Student: How does a binder grip a helical surface where oily side chains lie among serines, glutamines and acids? Covering the oily ones releases water, but burying a polar group without a partner costs energy. The target is UPF0342 protein HMPREF9707_00361 from Falseniella ignava, and the binder is a nanobody.

Target sequence: MSDTNIYDTANQLEREIRESSQYNALKEAFERIQANETSKKLFEEFSELNVKLQSQQVSGQEMEEADLEKIQALTEQVGLDELISDLILKEQQMSYLINDLNRVITQPLSDLYHK

Starting nanobody: QVQLQESGGGLVQAGGSLRLTCALSERISSNYFLGWFRQPPGKEREFVASLIESLGIIHYTDSVKGRFTISRDNAENTLYLQMNSLKTEDTAVYYCAARQFKLFKIVDSEFYWGQGTQVTVSS

Here is the predicted structure of the unmutated complex.
Amino acid sequence: MSDTNIYDTANQLEREIRESSQYNALKEAFERIQANETSKKLFEEFSELNVKLQSQQVSGQEMEEADLEKIQALTEQVGLDELISDLILKEQQMSYLINDLNRVITQPLSDLYHK
Amino acid sequence: QVQLQESGGGLVQAGGSLRLTCALSERISSNYFLGWFRQPPGKEREFVASLIESLGIIHYTDSVKGRFTISRDNAENTLYLQMNSLKTEDTAVYYCAARQFKLFKIVDSEFYWGQGTQVTVSS
Repeated sequence: MSDTNIYDTANQLEREIRESSQYNALKEAFERIQANETSKKLFEEFSELNVKLQSQQVSGQEMEEADLEKIQALTEQVGLDELISDLILKEQQMSYLINDLNRVITQPLSDLYHK
Repeated sequence: QVQLQESGGGLVQAGGSLRLTCALSERISSNYFLGWFRQPPGKEREFVASLIESLGIIHYTDSVKGRFTISRDNAENTLYLQMNSLKTEDTAVYYCAARQFKLFKIVDSEFYWGQGTQVTVSS
């Protein structure tokens, strides 16, 4: 292995992530939502309002009471939706994989500072 | 930042019950993923059960459905795993885990892990 190929190795890792069972399960969960108009609409509304509220929280803007009531109602519907619930589980499993890979990649730095 | 400590493991006969406890070092919001994982001897760590309270979402792996129950006590800042009808294949080190749930931000948050508690189920 050559130092000039560290980015080739990173590109190979990216391809292997795309082939992983975690990635493909997450992809399939997205596809199932896109194929169900009720779940798709709910997911889009929930996602859009969450992005709006998170942006307001970060920037210190006031959140409207109507939006807070709406996100509470959407959250209840999301919890009852089997397709969206499955997506959320697949996201956590993908997050576990990514965190595990990051730990491996950063181990040399940990060795220098934490022994 | 969040520290987790498991307890309640031990040796139990098949068919028995155990209750695992995970103490969290600080009060956390209801929008955390809280979960139990286990590592059987000679195998990789595997998912057991999870809870996202803000969404009302609970999941179990198929092999424990109907036997295990995950729950949370916010007043005591504690996560539980009630394990009933234990089988020898449930023998493992059990870990609790916590992660701030952020929709569409998979890479933004760390998993926090406990040190594990041994569960041994004898026949």

Tutor: Every structure and binding outcome we discuss is computed, not measured. Numbering runs sequentially along each chain and follows no antibody scheme. The nanobody meets the helices with its three CDR loops and part of its framework. Each round modifies the best design so far, which we call the parent.

Student: The first round makes two replacements in CDR3, K105R and F111M. The binder's K105 only grazes target Q54, while F111 rests against target S95, Y96 and N99. What happens?

Tutor: The pair is disfavored by the calculation, so the starting design stays the parent. The variant cannot be placed reliably on the target, which leaves no contacts to explain the result or tell the two replacements apart.

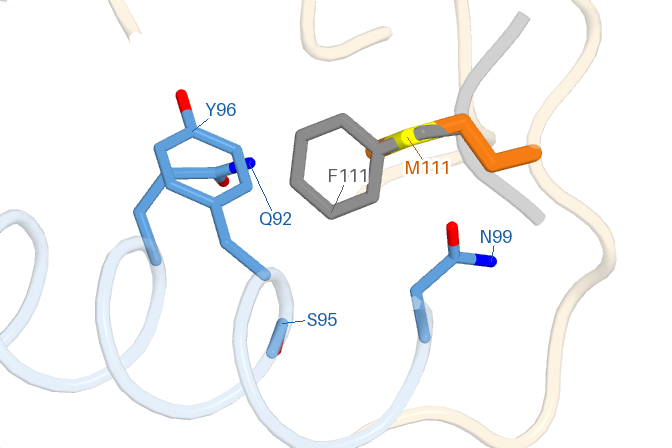
F111M is shown near target Q92, S95, Y96 and N99, with the old side chain gray, the new one orange and target residues blue. Here and below, any dashes link polar atoms that lie close in one sampled model; the text goes by what most predictions agree on, which may be fewer bonds.

Student: What about F111W alone, at that same patch of S95, Y96 and N99?

Tutor: Predicted affinity is higher, and this becomes the parent. Tryptophan keeps those contacts and adds a hydrogen bond to S95, while binder I106 gains contact with target E91. The indole probably suits this partly polar patch because it offers both a broad aromatic face and an NH donor.

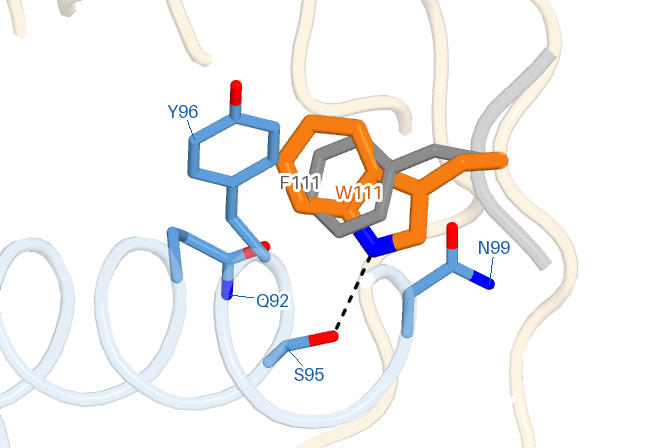
F111W is shown with target Q92, S95, Y96 and N99.

Student: Next come S54Y in CDR2 and F101Y in CDR3. S54 just brushes target T75, and F101 lies against target I88.

Tutor: Predicted affinity is about the same, so neither is kept. Y54 settles against T75, and Y101 retains I88 while hydrogen bonding to target E91. Binder L55 and L103 also reach target V78 and S47, respectively. These added contacts do not explain the unchanged result.

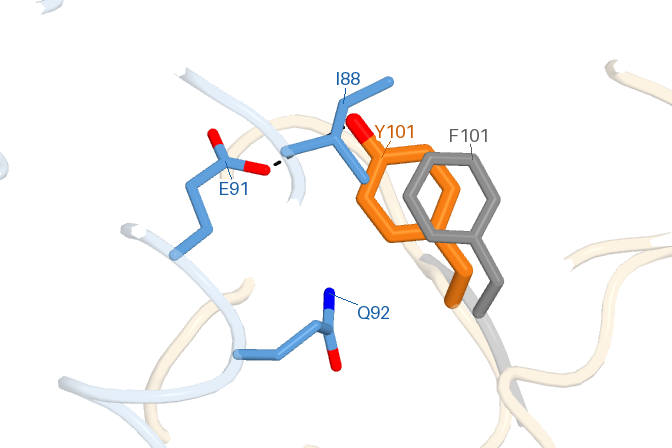
F101Y is shown with target I88, E91 and Q92.

Student: And if F101Y is made by itself, on the ring beside target I88?

Tutor: The calculation again has no real preference, and the parent stays. Y101 still contacts I88, but the bond to E91 does not recur, suggesting that the hydroxyl has no dependable partner.

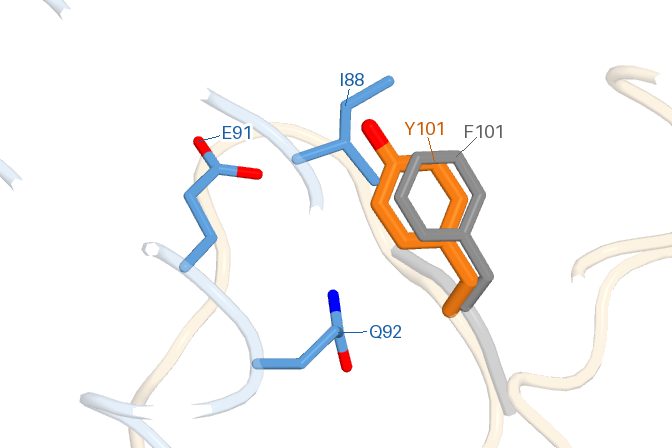
The single replacement F101Y appears beside target I88, E91 and Q92.

Student: In CDR3, L103 leans on target F46. How does L103V fare?

Tutor: It is expected to bind about as well as the parent and is not adopted. Valine touches target F46 and N50, so a shorter aliphatic side chain apparently does much the same job.

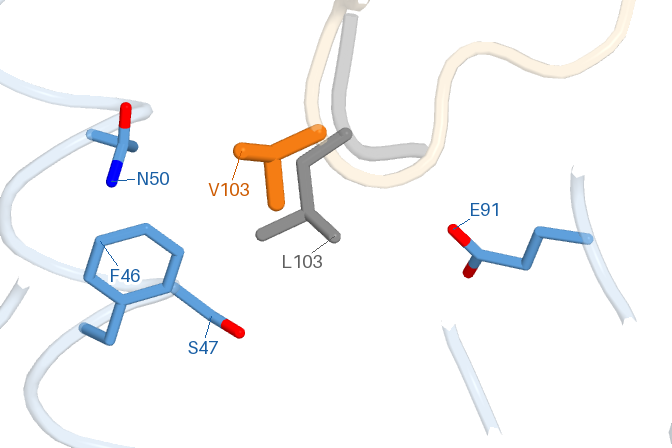
L103V is shown with target F46, S47, N50 and E91.

Student: Now R99W comes with L103I. In CDR3, R99 hydrogen bonds to target Q92 and S95 and lies along S95, while L103 has its F46 contact.

Tutor: This is a poorer predicted binder and is set aside. W99 touches Q92 but loses both hydrogen bonds, while I103 keeps F46. Elsewhere, binder F33 reaches target I88, and binder R45 and S50 gain hydrogen bonds to target Y96 and Q92. Losing arginine's polar interactions is a plausible cause, although neither replacement is isolated.

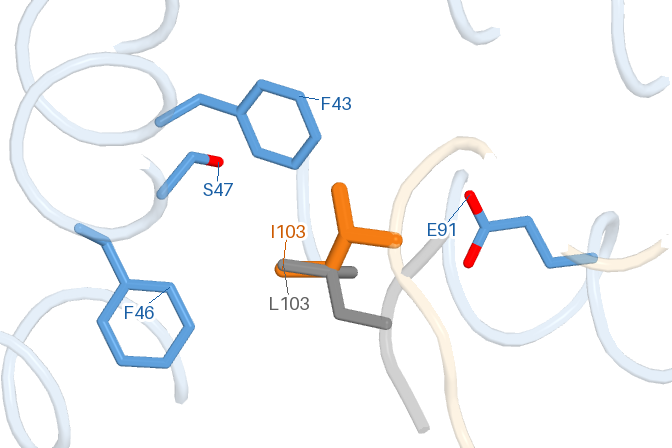
L103I is shown with target F43, F46, S47 and E91.

Student: What about F104V with W111F? F104, in CDR3, contacts target F43 and S47, and W111 covers S95, Y96 and N99, with its hydrogen bond to S95.

Tutor: The variant is expected to be a weaker binder, so the parent stands. V104 makes no lasting contact, and F111 keeps its neighbors but lacks the hydrogen bond. Binder I106 loses target M94, though R99 gains a salt bridge to target E91. Undoing the earlier tryptophan gain could account for the decline, so valine's share is unclear.

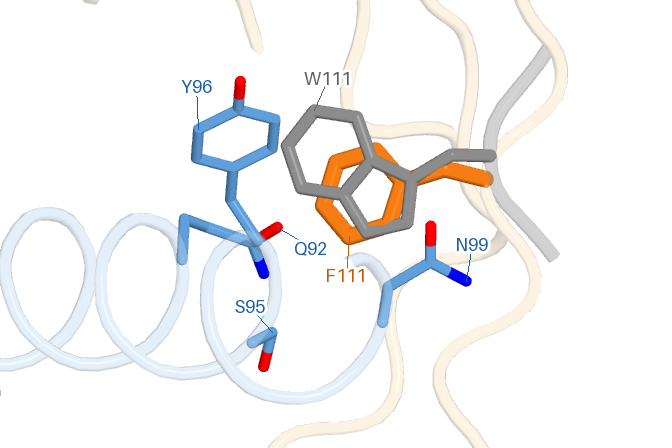
W111F is shown with target Q92, S95, Y96 and N99.

Student: V107, also in CDR3, sits against target I98. What does V107I do?

Tutor: It leaves predicted affinity essentially level, and valine stays. Isoleucine touches the same I98, and its extra carbon seems to find nothing new.

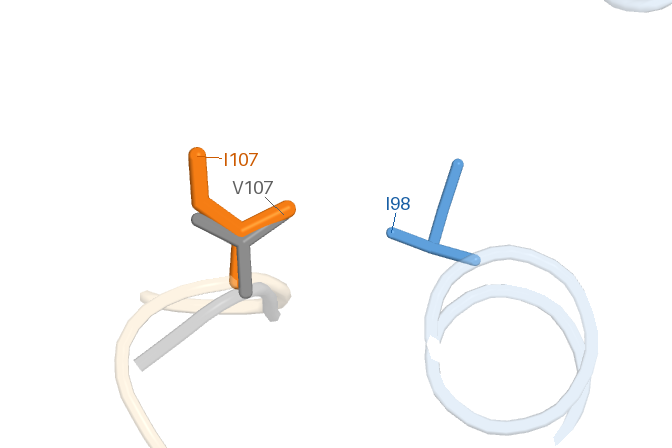
V107I is shown with target I98.

Student: Back at the leucine beside target F46, what about L103M?

Tutor: It is a comparable predicted binder and is not carried forward. Methionine reaches target F43, F46 and I88, and binder R45 meets target Y96. The cost of ordering a flexible chain may offset its wider reach.

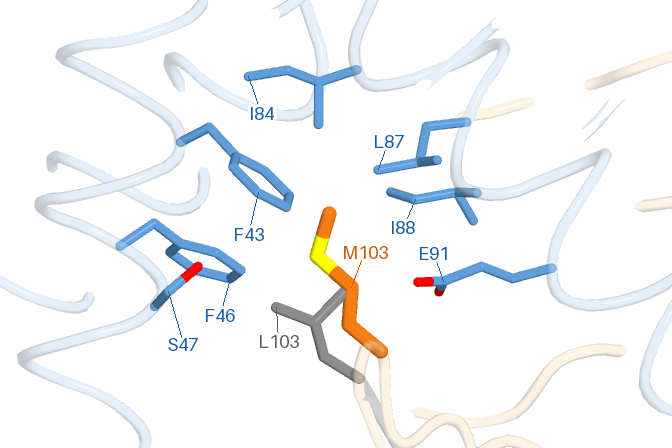
L103M is shown among target F43, F46, S47, I84, L87, I88 and E91.

Student: S50 in CDR2 makes only glancing contact with target L89. How does S50L turn out?

Tutor: Predicted affinity is lower, so serine remains. L50 meets target Q92, and binder F33, R45 and L55 gain contacts, but binder F47 loses target L89 and I57 loses target G79. The added bulk may shift how the nanobody sits.

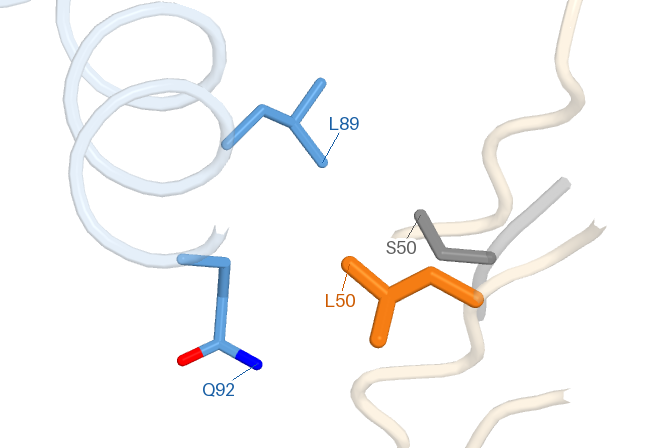
S50L is shown with target L89 and Q92.

Student: The next round combines L103F and F104S. The leucine touches target F46, and the phenylalanine touches target F43 and S47.

Tutor: The calculation favors this pair, and both join W111 in the new parent. F103 spans target F43, F46, S47 and I88, while S104 only skims F43 and E91. One ring at 103 seems to cover what two side chains shared, beside the target's own aromatic rings. Neither replacement is tried alone, so the credit belongs to the pair.

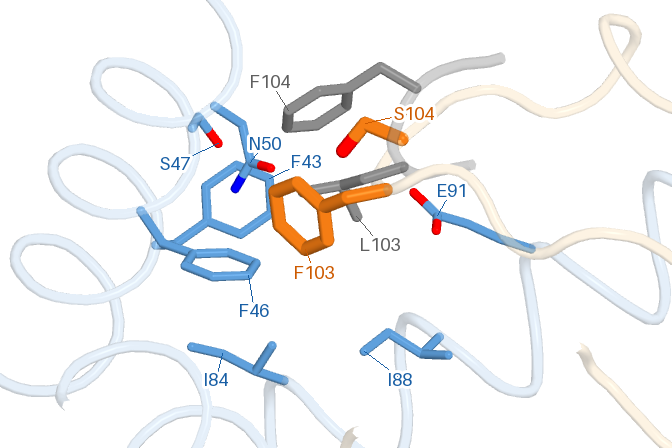
L103F and F104S are shown with target F43, F46, S47, N50, I84, I88 and E91.

Student: On this parent, F101 still contacts target I88. Does F101Y behave differently here?

Tutor: Once more, predicted affinity hardly moves, and phenylalanine stays. Y101 keeps the I88 contact, which suggests that the ring they share does the work.

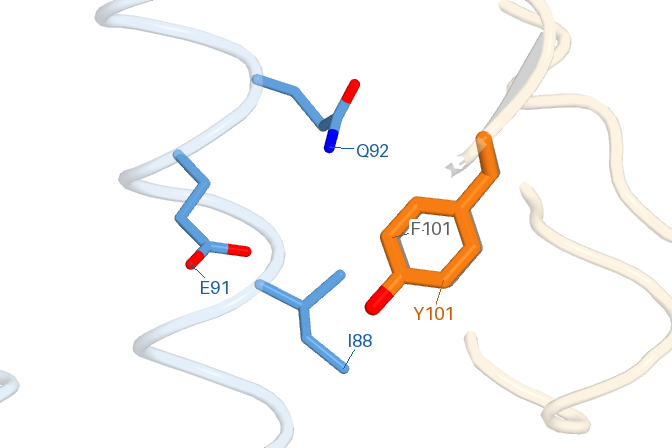
F101Y is shown beside target I88, E91 and Q92.

Student: What about F101I with F103I? F101 lies on target I88, and F103 on target F43, F46, S47 and I88.

Tutor: That is expected to be a much weaker binder and is dropped. I101 leaves I88 and merely grazes target Q92, while I103 keeps all but S47. Binder F47, L55 and I57 also lose target L89, T75 and G79, respectively. The flat rings may support the wider interface in a way that branched chains cannot, but their separate roles are unresolved.

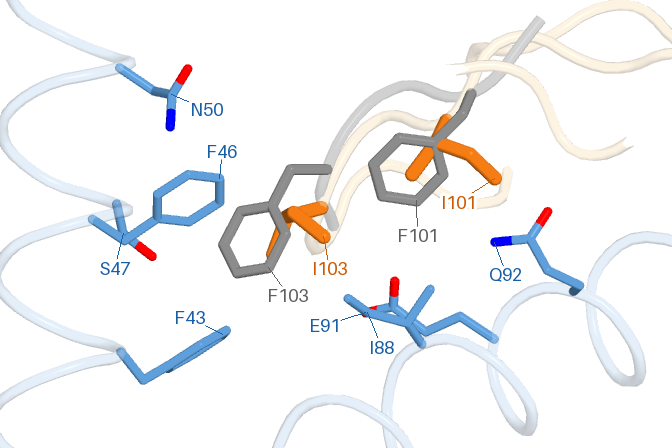
F101I and F103I are shown with target F43, F46, S47, N50, I88, E91 and Q92.

Student: In CDR2, L55 rests against target T75 and V78. What follows from L55T?

Tutor: Predicted affinity is far lower, so leucine stays. Threonine retains only T75. Binder F103 loses target S47, V107 loses target I98, and I106 loses a backbone hydrogen bond to target S95, although R99 gains a salt bridge to E91. A smaller, more polar residue probably covers this patch poorly, with effects reaching CDR3.

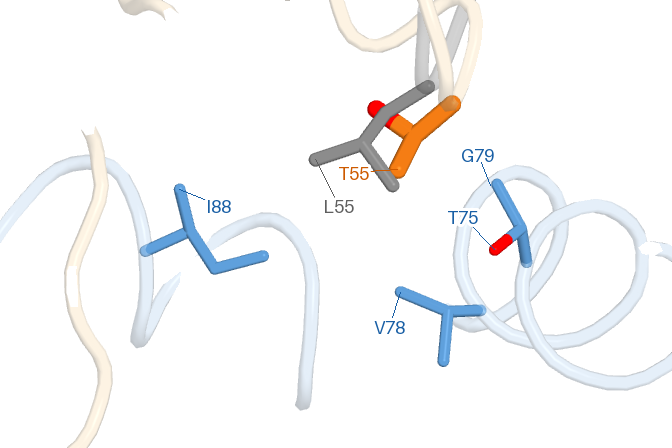
L55T is shown with target T75, V78, G79 and I88.

Student: Then L55E comes with F103K, changing the leucine on target T75 and V78 and the ring on target F43, F46, S47 and I88.

Tutor: The calculation strongly disfavors them, and the parent is unchanged. No trustworthy binding arrangement emerges, so the new contacts are unknown. Both replacements put charges where nonpolar side chains meet the target, and stripping water from those charges is likely costly.

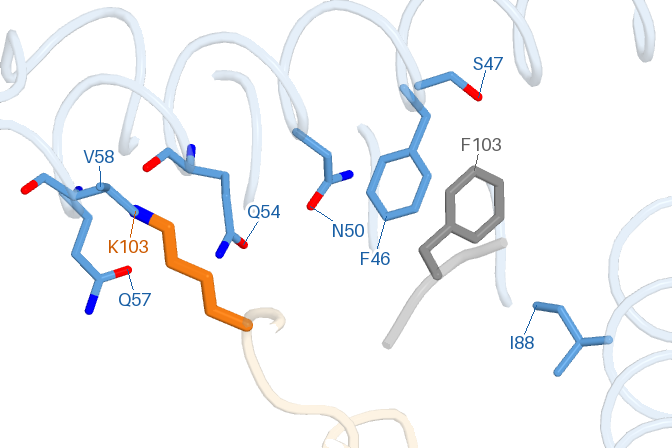
F103K, laid onto the parent's pose, is shown with target F46, S47, N50, Q54, Q57, V58 and I88.

Student: How about L55I with F101W, where L55 touches target T75 and V78, and F101 touches I88?

Tutor: Expected binding is similar to the parent's, and neither is kept. I55 holds T75 and trades V78 for I88, W101 stays on I88, and binder I57 reaches it too. Keeping a nonpolar residue at 55 and a ring at 101 seems to rearrange the packing without net benefit.

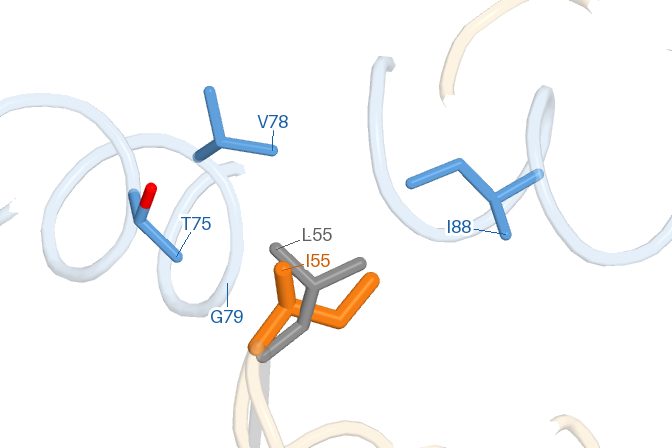
L55I is shown with target T75, V78, G79 and I88.

Student: And L55Y, replacing that same leucine on target T75 and V78?

Tutor: It is a better predicted binder and becomes the parent. Tyrosine keeps T75 and V78 and extends to target F46 and I88, while binder F101 gains target Q92. The long, flat side chain probably joins the CDR2 patch to the hydrophobic cluster that CDR3 engages.

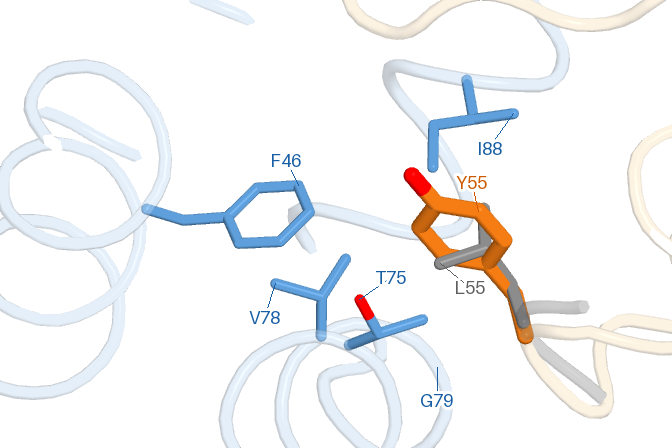
L55Y is shown with target F46, T75, V78, G79 and I88.

Student: Which design comes out best overall?

Tutor: The one carrying L55Y, L103F, F104S and F111W. It is expected to be a far stronger binder than the start, though its interface is modelled with only moderate confidence.

Final nanobody: QVQLQESGGGLVQAGGSLRLTCALSERISSNYFLGWFRQPPGKEREFVASLIESYGIIHYTDSVKGRFTISRDNAENTLYLQMNSLKTEDTAVYYCAARQFKFSKIVDSEWYWGQGTQVTVSS

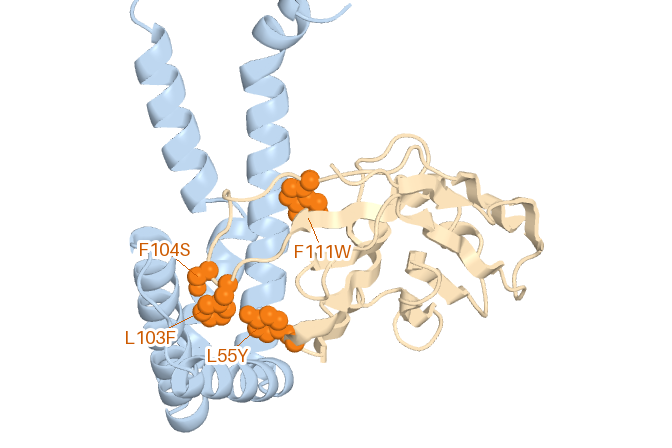
The whole final complex is shown with the target pale blue, the binder pale orange and the side chains that differ from the start as orange spheres.

Student: So what does this target want from a binder?

Tutor: The predictions favor well-placed aromatic rings over the target's F43, F46, V78 and I88. On the binder, that means tyrosine at 55, phenylalanine at 103 together with serine at 104, and a ring at 101, where a hydroxyl adds nothing evident. Around target Q92, S95 and Y96, they favor side chains that also donate hydrogen bonds: tryptophan at 111 and probably arginine at 99.

Binder I57, H59, I106 and V107 extend the modelled interface, along with F33 and the framework's F37, R45, F47 and W113, although of these only V107 is varied. The predictions argue against threonine at 55, leucine's bulk at 50, exchanging both rings at 101 and 103 for isoleucine, and placing charges at 55 and 103 together. Extra contacts alone often leave predicted affinity unchanged, and the favored replacements add theirs while preserving the rest of the interface.